Editing a nanobody against a bacterial nucleotidyl transferase domain protein

The target is a bacterial polymerase nucleotidyl transferase domain-containing protein: MGISSIEDIAAYLKNNKRFFYERFGVTRMGIFGSFVREDQTSSSDIDMVVEMEKNRKNIHSFLEMKRLLEKELARKIDMGFEHSLKPIVREKIKGKIFYV

The starting nanobody, numbered sequentially along its chain: QVQLVESGGGLVQPGGSLRLSCAASGFSLSSDDVEQMGWFRQAPGQGLEAVAAIDGDGDNIYYADSVKGRFTISRDNSKNTLYLQMNSLRAEDTAVYYCAALADLDGDGVLPRIYWGQGTLVTVSS

This is the structural model for those sequences.
Amino acid sequence: MGISSIEDIAAYLKNNKRFFYERFGVTRMGIFGSFVREDQTSSSDIDMVVEMEKNRKNIHSFLEMKRLLEKELARKIDMGFEHSLKPIVREKIKGKIFYV
Amino acid sequence: QVQLVESGGGLVQPGGSLRLSCAASGFSLSSDDVEQMGWFRQAPGQGLEAVAAIDGDGDNIYYADSVKGRFTISRDNSKNTLYLQMNSLRAEDTAVYYCAALADLDGDGVLPRIYWGQGTLVTVSS
Repeated sequence: MGISSIEDIAAYLKNNKRFFYERFGVTRMGIFGSFVREDQTSSSDIDMVVEMEKNRKNIHSFLEMKRLLEKELARKIDMGFEHSLKPIVREKIKGKIFYV
Repeated sequence: QVQLVESGGGLVQPGGSLRLSCAASGFSLSSDDVEQMGWFRQAPGQGLEAVAAIDGDGDNIYYADSVKGRFTISRDNSKNTLYLQMNSLRAEDTAVYYCAALADLDGDGVLPRIYWGQGTLVTVSS
């Protein structure tokens, strides 16, 4: 799949929202970084934050989702849990997150 | 500097037991920066499979269906070590077992990373 813009990423995630909820317990997905700034290149990683239901949140679900996204989007995914971000990181990306 | 080192693998007969250890160095397992730890395995010719996970508090523990009731994940913060007790071992448990940590331990990263050990081989065979 050719991913070149934030719109490409958002379309994929939006079309698969139900799948991510049913499979991983994902309740919210946000994109930030170069794709939101619109200075991404063909080699840029996709930076994401996610929320998962408490009873579904674990290192196994995290890794499986990351690997699935990397396969489907053909790009490295830098992913983290939104509510676990350190305060300094949260302030750096505040207001710069595109939520799907 | 951040390192996870597995040990305790080996050859065991079906129905036997092994205890795997994962010694952490360069960070504390009890740090608030460690979100989750877990065990994964990779059998010959197979993809990476989830085995067990434990969160930073030790309150939430997860097991793959294939190991529930036979394997127990635990940790000892005083020894900075994660464990996997494997009982009632079967041939299909043969794999390289990897310890992993989901943590924000680098000063230059924005998001947490997964840190991996080198793996320890478990062979279940007569």

All structures and outcomes here come from computation rather than laboratory measurement.

Q: Trial 1 makes A53W in the binder's CDR2, where alanine rests against target H60. Which direction does predicted binding move?

A: Sharply downward. No reliable bound arrangement emerges, probably because tryptophan needs more room than this spot offers. The starting design remains the parent sequence.

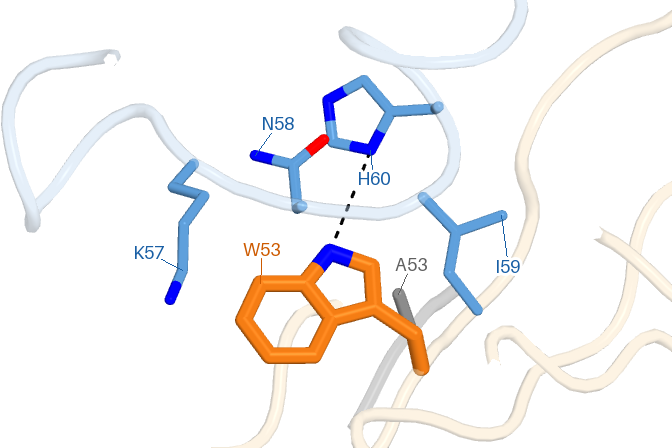
A53W near target K57, N58, I59 and H60, with the old side chain gray, the new one orange and target residues blue. These views use one predicted model apiece and draw its polar contacts as dashes; the text counts only contacts that most of the models share.

Q: Trial 2 makes L102W in CDR3, where leucine contacts target I59, F62 and F81. Is predicted binding worse or better?

A: Far worse. The complex cannot be modelled with confidence. Both side chains are hydrophobic, so size or shape is the likely problem.

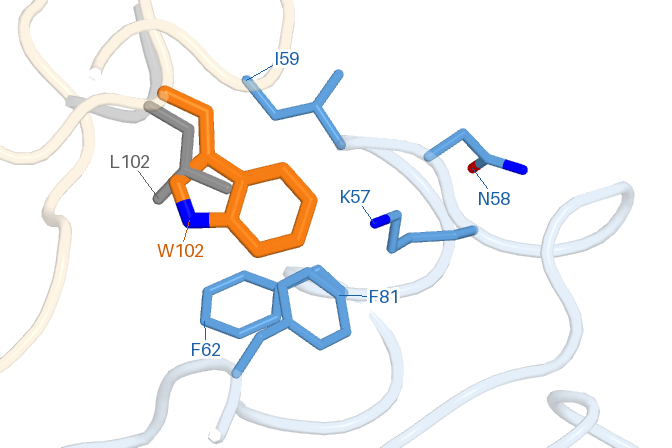
L102W with target I59, F62 and F81.

Q: Trial 3 makes A101E in CDR3, where alanine just grazes target I59. How does predicted binding change?

A: It erodes severely, and the binder's placement becomes uncertain. A larger, charged side chain may be hard to bury beside isoleucine.

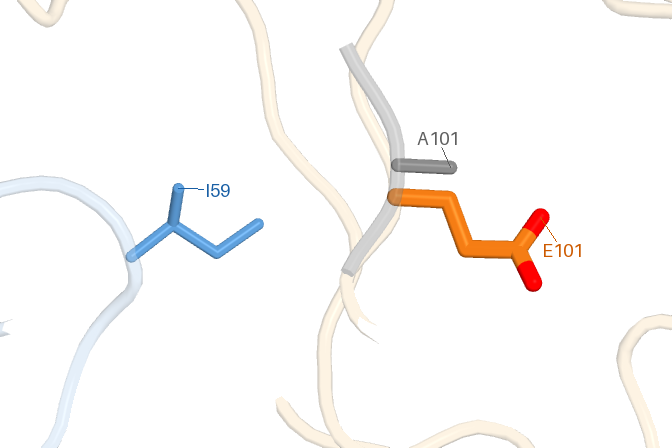
A101E beside target I59.

Q: Trial 4 makes I114A in CDR3, where isoleucine lies against target F62 and L63. Is predicted binding preserved?

A: No, it is greatly reduced. There is no dependable structure to inspect, but alanine is probably too short to cover these hydrophobic helix residues.

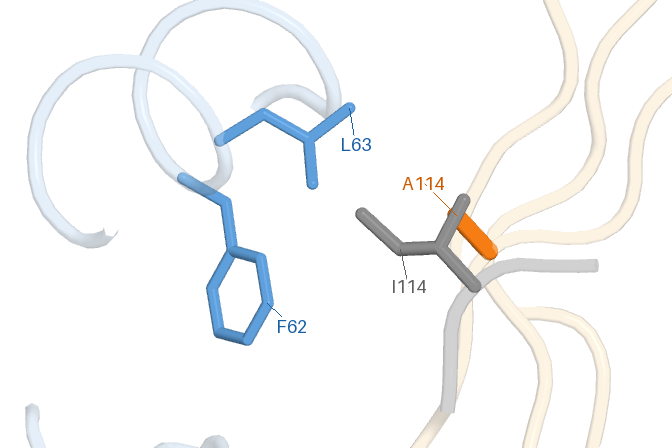
I114A with target F62 and L63.

Q: Trial 5 makes E35L in CDR1. The glutamate forms a salt bridge with target K57, contacts F81 and hydrogen-bonds to S84. Which way does predicted binding move?

A: Steeply downward, with no convincing model of the complex. Leucine can supply neither polar interaction, which plausibly explains the loss.

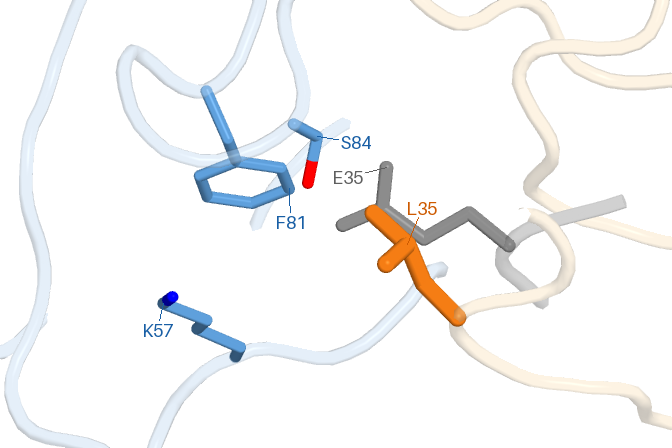
E35L with target K57, F81 and S84.

Q: Trial 6 makes Q36D in CDR1. The glutamine sits against target N58 and I59 and hydrogen-bonds to the I59 backbone. Is predicted binding worse or better?

A: Far better, and Q36D enters the parent sequence. Aspartate keeps the same contacts. Binder Y62 trades its bond to the target K57 backbone for contact with H60, binder I114 reaches target I59, and binder A53 eases away from target H60. A short carboxylate may accept the backbone hydrogen bond more favorably and let its neighbors settle.

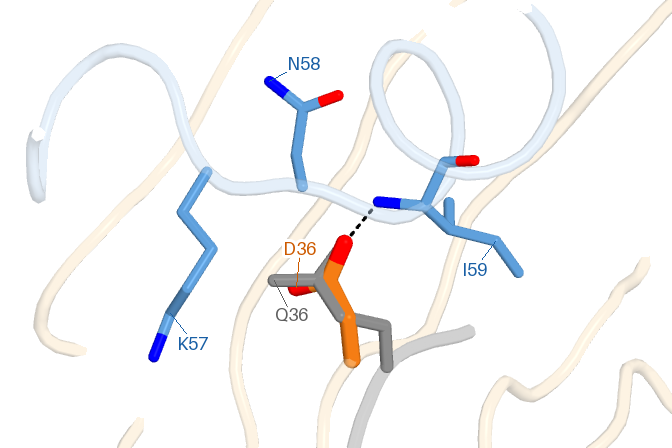
Q36D with target K57, N58 and I59.

Q: Trial 7 makes A53Q/L102H/I114M. The alanine skims target N58, I59 and H60, the leucine meets target I59, F62 and F81, and the isoleucine meets target I59, F62 and L63. What do these edits do to predicted binding?

A: They erode it heavily, leaving no trustworthy bound structure. Crowding at binder position 53 or polarity at 102 could contribute, but no single edit can be blamed.

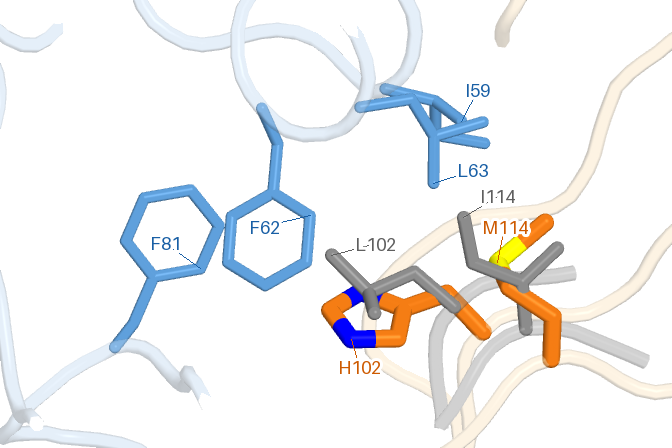
I114M and L102H with target I59, F62, L63 and F81.

Q: Trial 8 makes E35L/G107S/G109S. Binder E35 engages target K57, F81 and S84. In CDR3, G107 has no lasting contact and G109 brushes target V89. Is predicted binding preserved?

A: No, it is reduced. Leucine retains only a contact with target S84, without the hydrogen bond. Binder W39 and A52 lose their backbone bonds to target H60, and binder L102 leaves target F81. Losing glutamate is the likeliest cause, given trial 5, though the contacts do not explain the milder drop here.

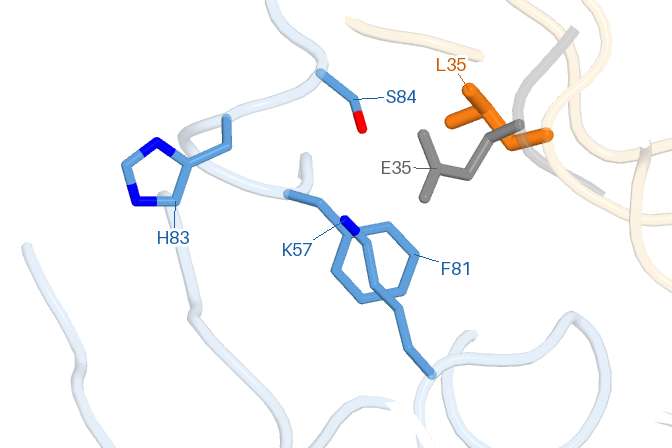
E35L with target K57, F81, H83 and S84.

Q: Trial 9 makes E35Y/D36Q/D104G. Binder E35 meets target K57, F81 and S84, and binder D36 meets target N58 and I59. In CDR3, D104 lies against target K86, forming a salt bridge and a backbone hydrogen bond. Which direction does predicted binding move?

A: Far downward, and the new contacts cannot be read reliably. Each edit removes a negative charge, and one undoes Q36D, so several losses may add up.

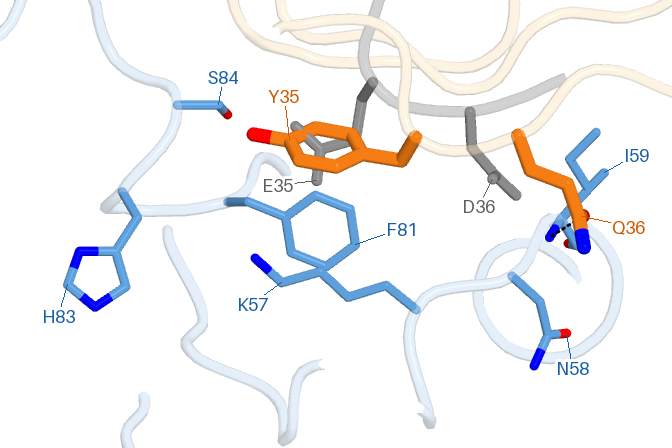
E35Y and D36Q with target K57, N58, I59, F81 and S84.

Q: Trial 10 makes G109S alone, replacing a glycine that lightly touches target V89. Is predicted binding worse or better?

A: Neither; it is about the same, and the edit is not kept. Serine finds no consistent partner, suggesting that this position contributes little.

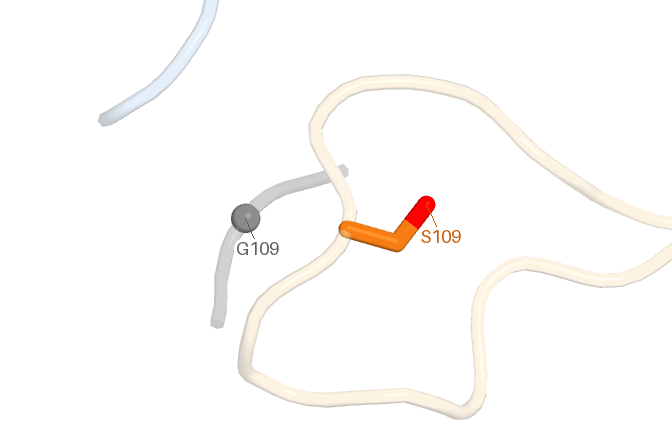
G109S, with the old binder overlaid on the new pose and no target residue near enough to draw.

Q: Trial 11 makes A53L, where alanine skims target N58, I59 and H60. Briefly, how does predicted binding change?

A: It erodes badly. Leucine presses against those same residues, but target H60 loses its contact with binder F40 and its hydrogen bonds to the backbone of binder W39 and A52. The extra bulk seems to wedge the framework away, consistent with the earlier tryptophan and glutamine variants.

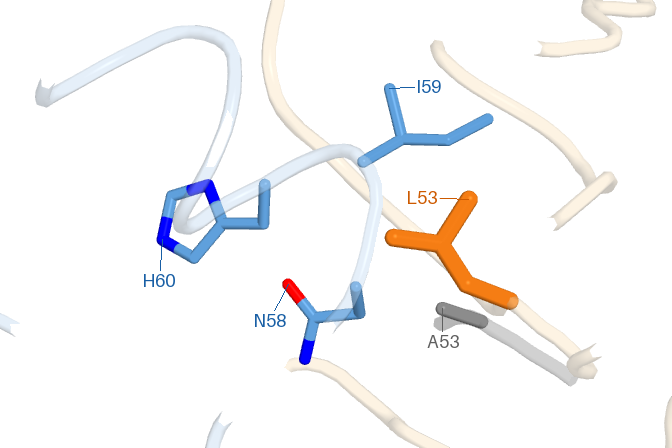
A53L with target N58, I59 and H60.

Q: Trial 12 makes V110A in CDR3, where valine currently has only a glancing contact with target V89. Is predicted binding preserved?

A: Yes, essentially, though the parent sequence keeps valine. Alanine grazes the same residue, so shortening the side chain apparently costs little here.

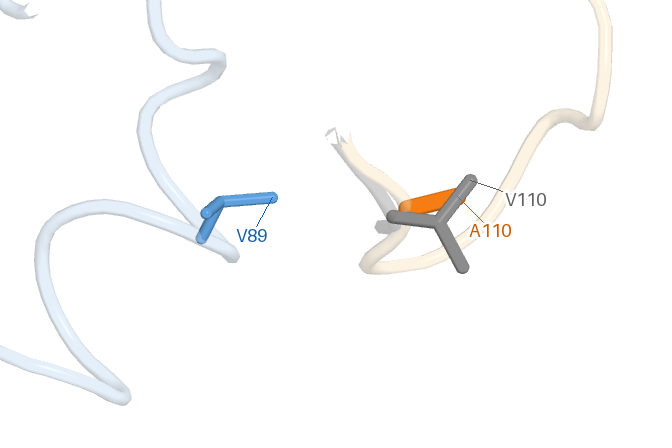
V110A beside target V89.

Q: Trial 13 makes L111F in CDR3, where leucine rests on target F32, D78 and M79. Which way does predicted binding move?

A: Upward, and L111F joins the parent sequence. Phenylalanine keeps those contacts and adds target D47. Binder P112 shifts from target G80 to F62, while binder D104 loses its packing and salt bridge with target K86. The broad ring probably covers the target's strands well enough to outweigh that loss.

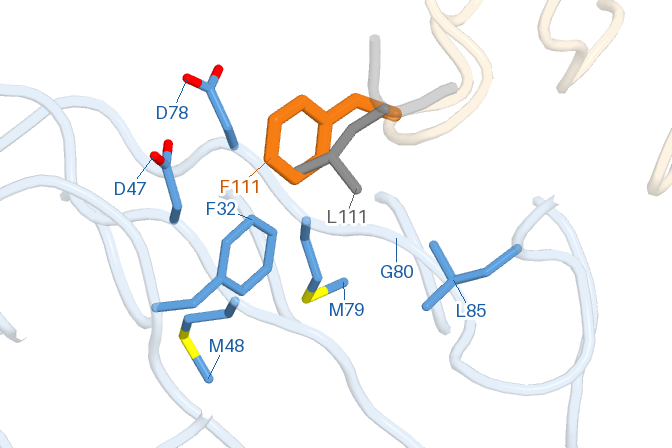
L111F with target F32, D47, D78 and M79.

Q: Trial 14 makes G109S in the new parent sequence, where glycine faintly contacts target L85, K86 and V89. Is predicted binding worse or better?

A: Neither; it is essentially unchanged, and glycine stays. Serine only brushes target V89, again suggesting a peripheral position.

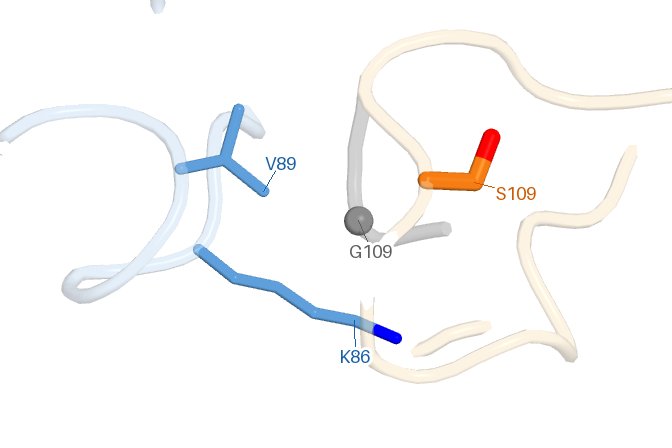
G109S with target K86 and V89.

Q: Trial 15 makes G107P, at a CDR3 glycine with no persistent target partner. What does this do to predicted binding?

A: It erodes it greatly. The backbones of binder P107 and D106 hydrogen-bond to target K86, and binder F111 exchanges target D47 for M48 and V49. However, binder V110 loses target F32, and binder P112 loses target F62. Rigid proline may force a less suitable loop shape despite the added bonds.

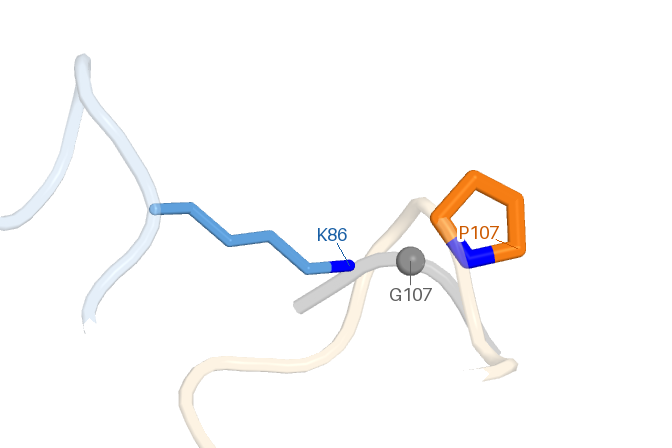
G107P beside target K86.

Q: Trial 16 makes V110A, with valine now nestled against target F32, L85 and V89. Is predicted binding preserved?

A: No, it is much reduced. Alanine keeps only target V89, and binder L102, F111 and P112 lose target F81, D47 and F62, respectively. New polar contacts with target H83 and K86 do not compensate. The contrast with trial 12 suggests that valine takes on a supporting role once its neighbor is phenylalanine.

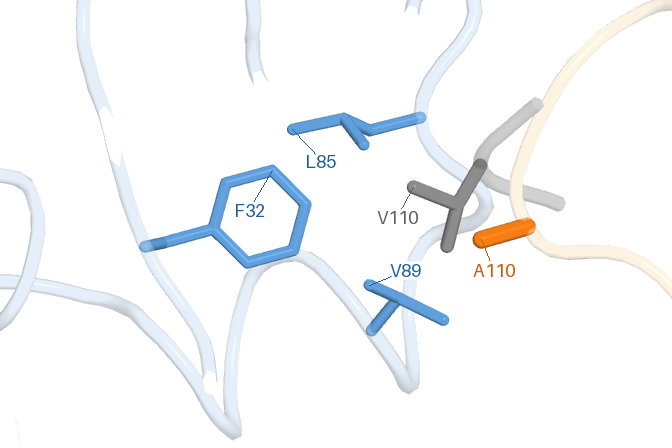
V110A with target F32, L85 and V89.

Q: Trial 17 makes E35L, with glutamate still engaging target K57, F81 and S84. Which direction does predicted binding move?

A: Strongly downward, with no credible placement of the binder. The glutamate's salt bridge and hydrogen bond appear to matter even with Q36D and L111F present.

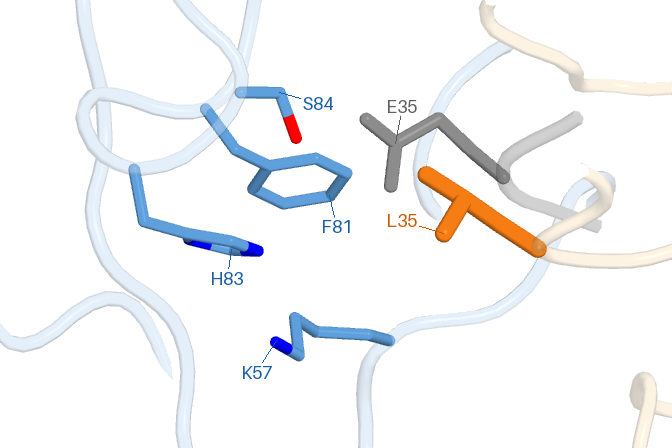
E35L with target K57, F81, H83 and S84.

Q: Trial 18 makes D104Y/V110A/R113K in CDR3. Binder D104 and R113 have no stable target contacts at this point, while V110 lies against target F32, L85 and V89. Is predicted binding worse or better?

A: Better, and all three edits are kept. Tyrosine hydrogen-bonds to the target F81 backbone and rests on S84. Alanine only skims target G80, L85 and V89, and lysine finds no regular partner. The tyrosine may provide an anchor that offsets the missing valine, but no variant isolates its effect.

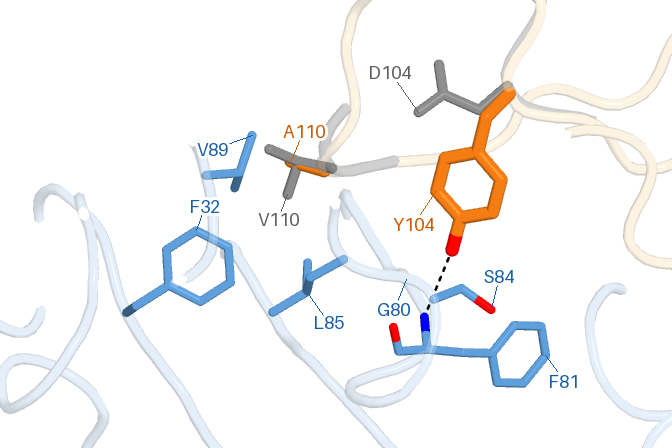
V110A and D104Y with target F32, G80, F81, S84, L85 and V89.

The best design overall carries Q36D/D104Y/V110A/L111F/R113K. Its interface is modelled with confidence, and it is predicted to bind far better than the starting nanobody.

Its sequence is: QVQLVESGGGLVQPGGSLRLSCAASGFSLSSDDVEDMGWFRQAPGQGLEAVAAIDGDGDNIYYADSVKGRFTISRDNSKNTLYLQMNSLRAEDTAVYYCAALAYLDGDGAFPKIYWGQGTLVTVSS

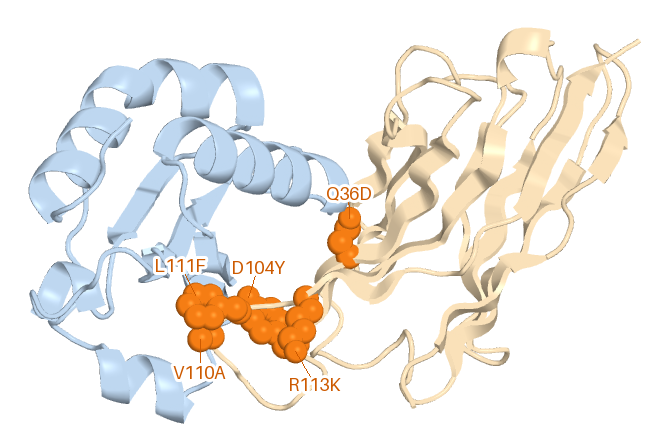
The final complex, with the target pale blue, the binder pale orange and side chains that differ from the start as orange spheres.

The predictions favor a binder that covers the target's hydrophobic I59, F62, L63 and F81 with well-fitted nonpolar side chains, here binder F40, L102, P112, I114 and W116. They also favor an aromatic ring at binder position 111, spread across target F32, D47, D78 and M79.

Around that core, they favor acidic CDR1 residues: E35 for target K57, H83 and S84, and D36 for the target I59 backbone. Binder D33 pairs with target K86, although no trial tests it. A small residue at binder position 53 appears to keep target H60 seated against the framework. Tyrosine at binder position 104 can reach the target F81 backbone, with support only from a combined trial.

The predictions argue against bulk at binder position 53, leucine at 35, glutamate at 101, tryptophan at 102, proline at 107 and alanine at 114. Binder position 109 accepts glycine or serine. Position 110 depends on its neighbors, so an edit there needs rechecking whenever the surrounding loop changes.